Q: What is the target?

A: It is a phosphoesterase from Sphaerobacter, or possibly one domain of it.

Q: Here is the target sequence: MPAPEQLSEIETFPAPITVGVVADTHLSARAAARAGLPAPLLAGLRGVDLILHAGDVTSPEALALFEALAPVRAVQGNNEDPALRMRLPRIRYFRFGNFTAGLMHGHDVERMTARQAAEHTLGGRVDVAIFGHSHRPVCEWSDGTLFFNPGSPTQKRWEPRYSYGIIRFTDTIQPELRFFDP

And here is the starting minibinder, 63 residues long: MIEIEARMTRRFLRRFMQIVAGSKAPEITLINENGRIIVKDDGSLPEAERERLRRELEEAAKQ

Backbone model:
Amino acid sequence: MPAPEQLSEIETFPAPITVGVVADTHLSARAAARAGLPAPLLAGLRGVDLILHAGDVTSPEALALFEALAPVRAVQGNNEDPALRMRLPRIRYFRFGNFTAGLMHGHDVERMTARQAAEHTLGGRVDVAIFGHSHRPVCEWSDGTLFFNPGSPTQKRWEPRYSYGIIRFTDTIQPELRFFDP
Amino acid sequence: MIEIEARMTRRFLRRFMQIVAGSKAPEITLINENGRIIVKDDGSLPEAERERLRRELEEAAKQ
């Protein structure tokens, strides 16, 4: 079999659509089984139409936890179990109604931060550039592209709070960052 | 609900994170409506604290 596709074909979804956005969950098979997902995250993702995971899922078991909530599209990060790494593309493209989006992790452009990698790869090419890797929330418009990093709902590192995202696509793009404490 | 007429920048978001680190609200939502920033708590914040948060966020948006 050929290597996993680094780029996926564009998937089209009609608007309106509510999209949950997560990244850098870093849940081993054991952690997924024992702890599951944080309650505020489960509550916040309830009822979304689609979940995008910007990489570092780590285990197939963790992916399954999200799949129980909604259809999931994930990309490969730099910390994935081998079986999952083989399944996930490095980048995905979407059309949500009249808007385009790209999903990537942001780890594989040499000498660039995740934000710089997202700019390099997706800037000016899509309406929404979704990325992860840094564990730091980002939500900013730059030259017509929305750059969106949901942070991490499980591994906040130096951030004061855990976080995830919701993006609603209607006749506009309506991004939200949601913050919680355990 | 706090509404601020400003663009969401990385500088603002970093200040926001510092400001809300001291907040007692267990959940906070930040909405970017293209030139308008909306901040919602889960309804648990006392009015005085929400007003303090509003003032700090408005000041951050001017910087």

Where do they meet?

A: A binder strand pairs with the target's backbone from Pro175 to Asp181, while the binder's first helix lies against Val138, Pro160, Leu177 and Phe179. Residues numbered above 63 always belong to the target. All structures and binding effects here are computed predictions, not measurements.

Q: How does R7K/M17H/E27D fare?

A: It is a large predicted loss. The binder's Met17 rests on target Pro160 and Phe179; histidine keeps both, reaches Pro137 and hydrogen-bonds to Glu159. Positions 7 and 27 make little contact before or after. A polar ring may suit this nonpolar patch poorly, but that swap is not isolated.

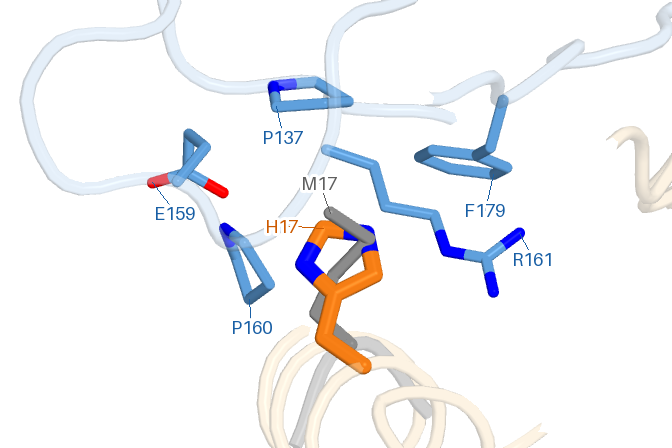
M17H with target Pro137, Glu159, Pro160 and Phe179; the old side chain is gray, the new one orange and the target's residues blue. In every panel, a dashed line is a polar contact in that particular model; some don't hold up in repeat predictions, and the text doesn't count them.

Q: What about M17V/N32G?

A: Predicted binding is improved. Val17 keeps methionine's nonpolar partners. Gly32 gives up asparagine's contact with Cys139, retains the backbone bond to Pro175 and adds one to Trp141. Binder Met8 now meets Cys139, although Leu13 and Leu30 lose some packing. Either swap could be responsible. This design becomes the template, the one that further swaps build on.

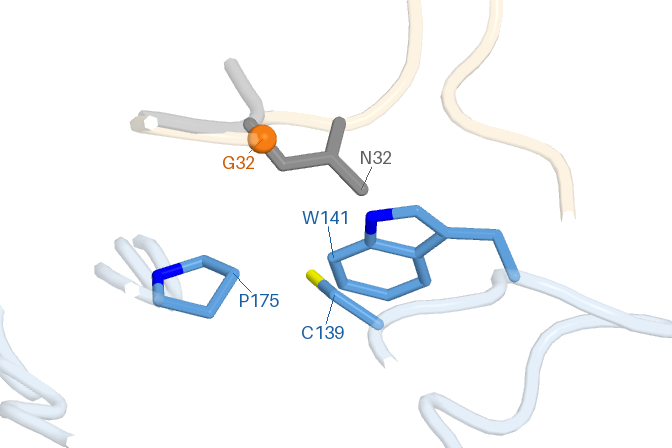
N32G with target Cys139, Trp141 and Pro175.

Q: And F16K/E27F/L30K?

A: It is far inferior by the score, and the binder cannot be placed reliably. In the template, Phe16 lies against target Phe179, Leu30 pairs with Leu177 and Glu27 is peripheral. Lysines near those nonpolar target residues are a plausible cause.

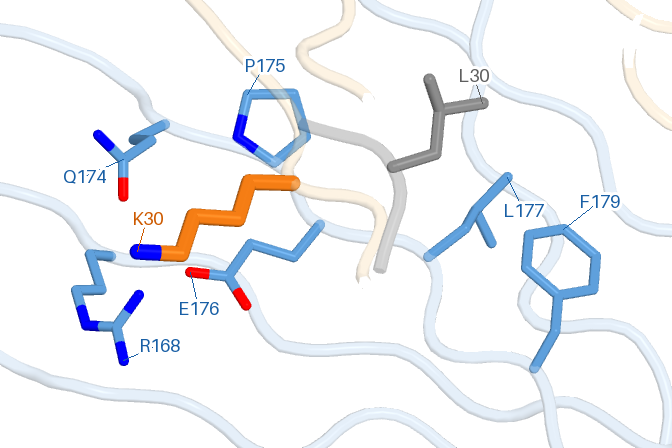
L30K laid onto the template's pose, with target Glu176, Leu177 and Phe179.

Q: What does L13A/R14L do?

A: Predicted binding is greatly reduced, with no dependable model of the complex. Alanine probably cannot fill Leu13's place against Val138 and Leu177, and leucine cannot reproduce the template's salt bridge from Arg14 to target Glu159.

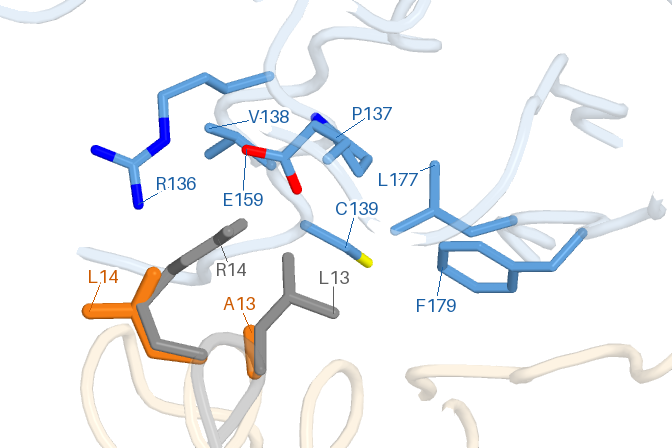
L13A/R14L with target Arg136, Val138, Glu159 and Leu177.

Q: How about I31T/E33K, on the strand?

A: That is a predicted loss. Ile31 touches both Gln174 and Glu176, whereas the smaller threonine reaches only Glu176. Glu33 hydrogen-bonds to Gln174, which lysine merely grazes. A looser hold on Gln174 may explain it.

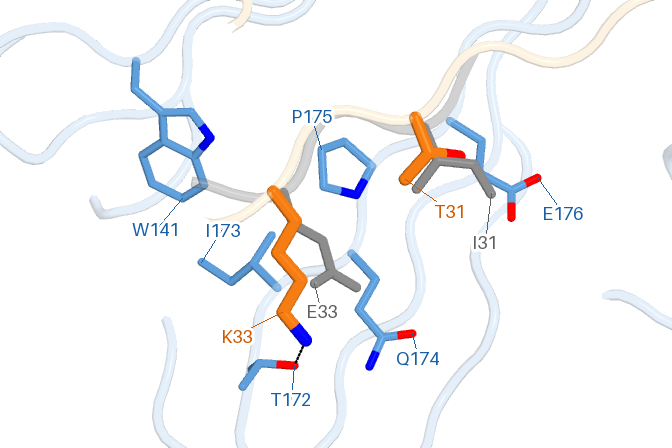
I31T/E33K with target Gln174, Pro175 and Glu176.

Q: And R14L/A21L, on the helix?

A: The predicted loss is large, and the binder's position becomes uncertain. Arg14's charge is again removed, while a bigger side chain replaces Ala21 against target Pro160. A missing salt bridge, crowding or both could be at work.

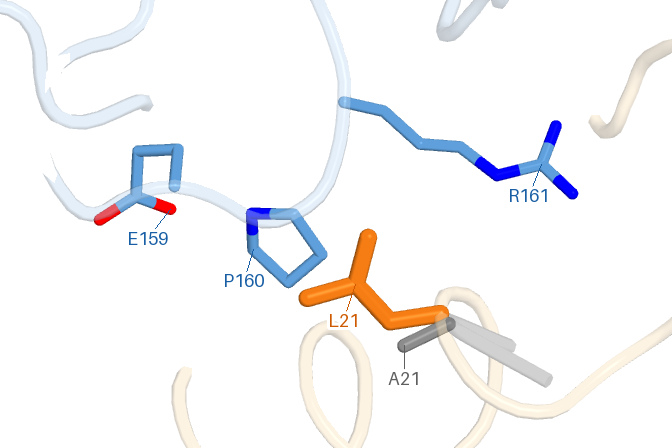
A21L laid onto the template's pose, with target Glu159, Pro160 and Arg161.

Q: What happens with R10P/P26G/I31K?

A: Predicted binding is essentially unchanged, so the template stays. Pro10 contacts Glu140 as arginine does. Lys31 trades contact with Gln174 for a salt bridge to Glu176, while the backbone bonds from position 26 to Asp181 and from Gly32 to Pro175 disappear. These effects may cancel.

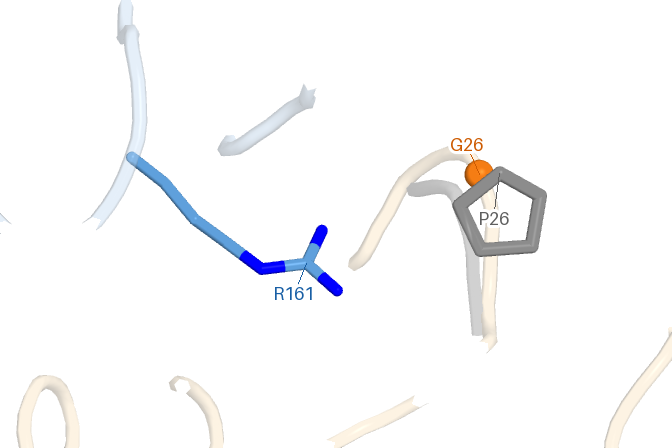
P26G with target Arg161.

Q: What of T9S/L13K/A21D?

A: By the score it is far inferior, and no trustworthy pose emerges. Thr9 has no lasting target contact, but Leu13 sits on Val138 and Leu177, and Ala21 on Pro160. Burying charges against these nonpolar surfaces is probably costly.

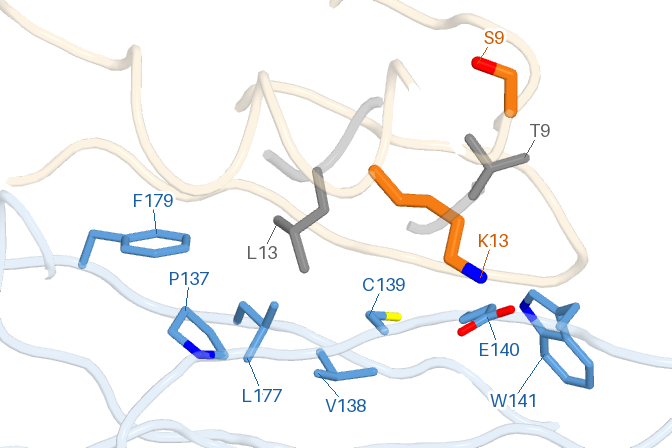
T9S/L13K laid onto the template's pose, with target Val138, Glu140 and Leu177.

Q: And P26H/L30K?

A: Predicted binding is sharply reduced, again without a reliable pose. Pro26 and Leu30 bond to the target's backbone at Asp181 and Leu177. Both designs containing Lys30 fare badly, suggesting that the side chain matters even where the backbone does the bonding, though neither isolates it.

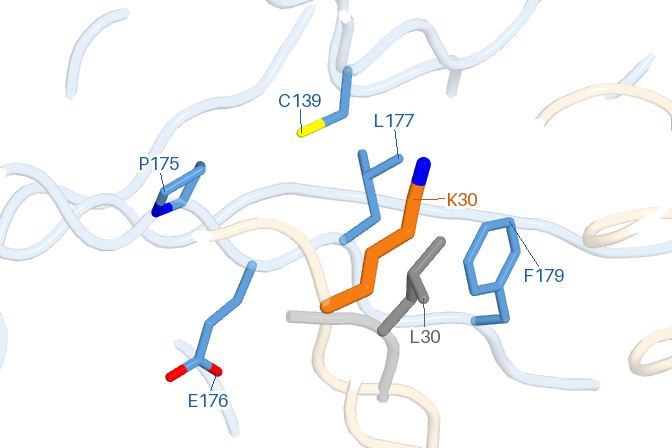
L30K laid onto the template's pose, with target Cys139, Leu177 and Phe179.

Q: How does R10P/A25V/E33L compare?

A: It is superior by the score and becomes the template. Pro10 stays on Glu140, and Val25 keeps the backbone bond to Arg161. Leu33 lies against Gln174 in place of glutamate's hydrogen bond, and binder Arg14 gains a bond to the backbone of Pro137. These new contacts may help, but no single swap can take the credit.

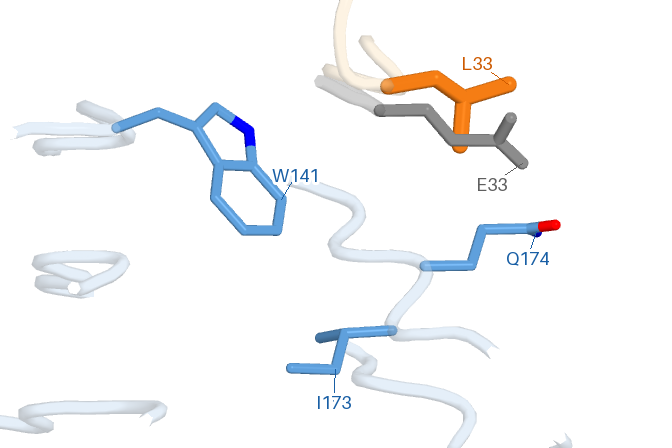
E33L with target Trp141, Ile173 and Gln174.

Q: What about R14N/V25A/I31K?

A: It brings a large predicted loss. Asn14 only brushes Arg136, losing arginine's links to Glu159 and Pro137. Ala25 still bonds to Arg161, Lys31 exchanges its Gln174 contact for a Glu176 salt bridge, and Gly32 loses its bond to Trp141. Since I31K also appears in a neutral design, suspicion falls mainly on position 14.

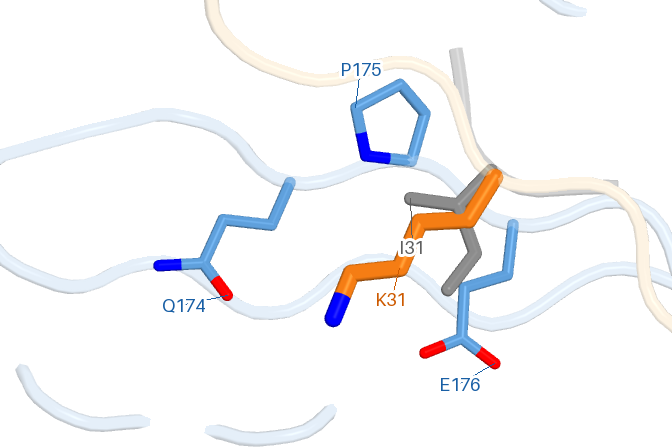
I31K with target Gln174, Pro175 and Glu176.

Q: And V17S/V25M/G32V?

A: Predicted binding is reduced. Ser17 keeps Pro160 but loses Phe179, and Met25 preserves the bond to Arg161. Val32 settles against Cys139 and Pro175 without glycine's bond to Trp141. Binder Leu30 regains Phe179, but Arg14 lets go of Glu159 and Pro137, so weaker helix anchoring may outweigh the extra strand packing.

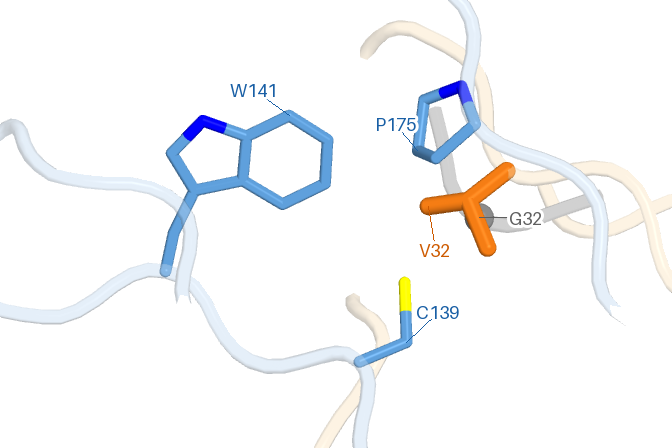
G32V with target Cys139, Trp141 and Pro175.

Q: What does S23M/T29S/G32Q give?

A: A predicted gain, and all three swaps enter the template. Met23 keeps the backbone bond to Arg161. Ser29 retains threonine's contacts with Glu176 and Arg178 and adds a hydrogen bond to Glu176. Gln32 loses the bond to Trp141 but now rests on Pro175 as well as pairing with it. Binder Arg7 moves onto Trp141, while Ile31 leaves Gln174. The additions plausibly outweigh the losses.

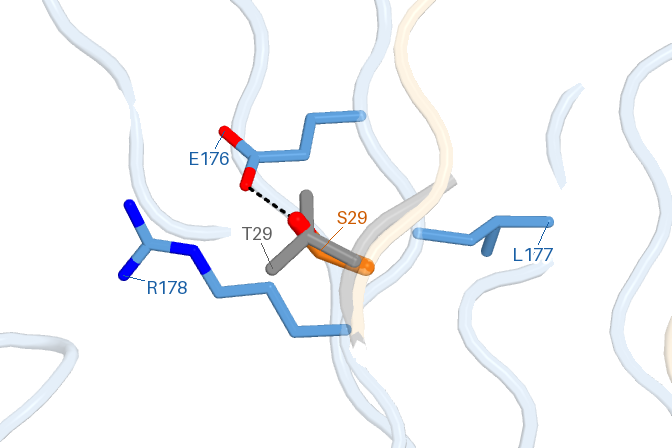
T29S with target Glu176, Leu177 and Arg178.

Q: How about L13F/I31V/L33E?

A: This design is far inferior by the score. Phe13 adds Pro137 and Phe179 to leucine's partners, and Val31 stays on Glu176. However, Glu33 loses Gln174, and binder Arg7 and Met8 come away from Trp141 and Cys139. The bulky ring may shift the neighboring loop, though other swaps could contribute.

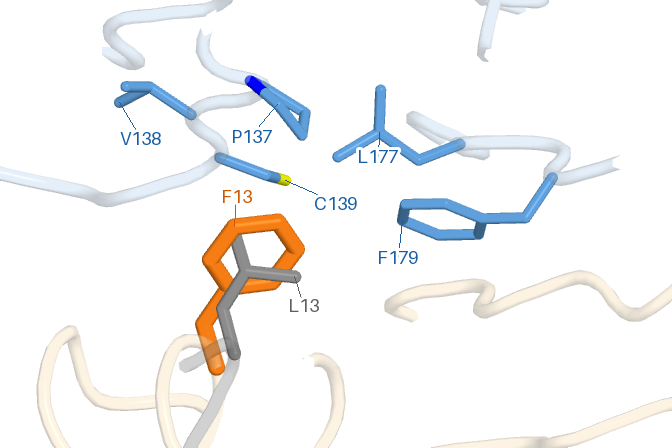
L13F with target Pro137, Val138, Leu177 and Phe179.

Q: And P10L/A21L/E27I?

A: The result is a large predicted loss that the contacts do not explain. Leu10 still meets Glu140, Leu21 still meets Pro160, and position 27 remains marginal. Both designs with A21L fare badly, hinting at limited room there.

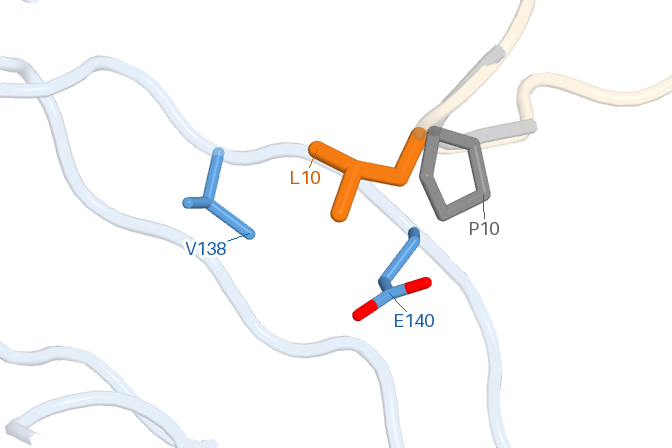
P10L with target Val138 and Glu140.

Q: What happens with S29H/L30N/L33K?

A: Predicted binding is greatly reduced. Yet His29 keeps Glu176 and Arg178, Asn30 pairs with Leu177, and Lys33 touches Gln174, so the contacts offer no clear cause. A polar residue at position 30 is a suspect shared with the Lys30 designs.

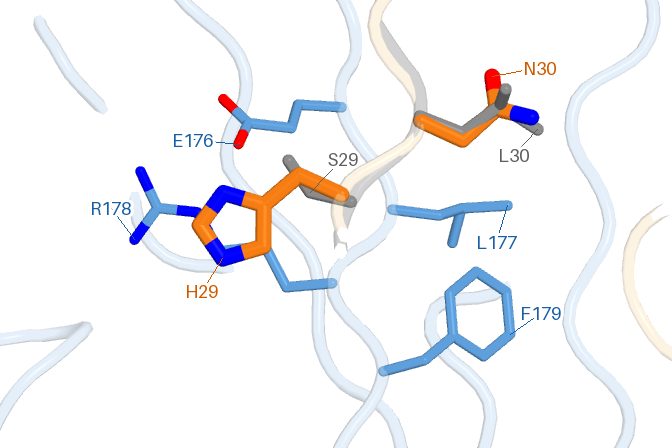
S29H/L30N with target Glu176, Leu177, Arg178 and Phe179.

Q: Which design is best overall?

A: The one carrying R10P/M17V/S23M/A25V/T29S/N32Q/E33L. It is far superior to the start by the score, and its interface is confidently predicted.

Its sequence is: MIEIEARMTPRFLRRFVQIVAGMKVPEISLIQLNGRIIVKDDGSLPEAERERLRRELEEAAKQ

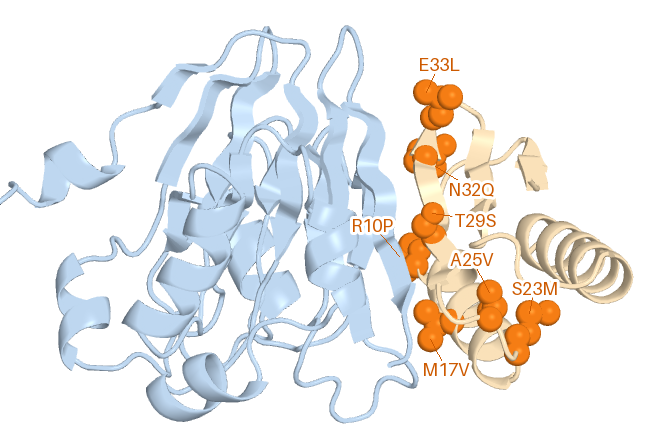
The final complex, with the target pale blue, the binder pale orange and side chains that differ from the start as orange spheres.

Q: So what does this target want from a binder?

A: The predictions favor backbone pairing from binder positions 26, 28, 30 and 32 to target Asp181, Phe179, Leu177 and Pro175, with further backbone bonds to Arg161. Along the strand, they favor a small hydrogen-bonding Ser29 beside Glu176 and nonpolar residues at 30, 31 and 33; both glycine and glutamine appear in gains at 32.

On the helix, they favor Leu13, Phe16, Val17 and a small Ala21 over the nonpolar patch of Val138, Pro160, Leu177 and Phe179, with Arg14 reaching Glu159. They disfavor replacing Arg14, putting polar or charged groups at 13, 16, 17, 21 or 30, and adding bulk at 13 or 21. Because every design combines swaps, each single-position preference remains an inference.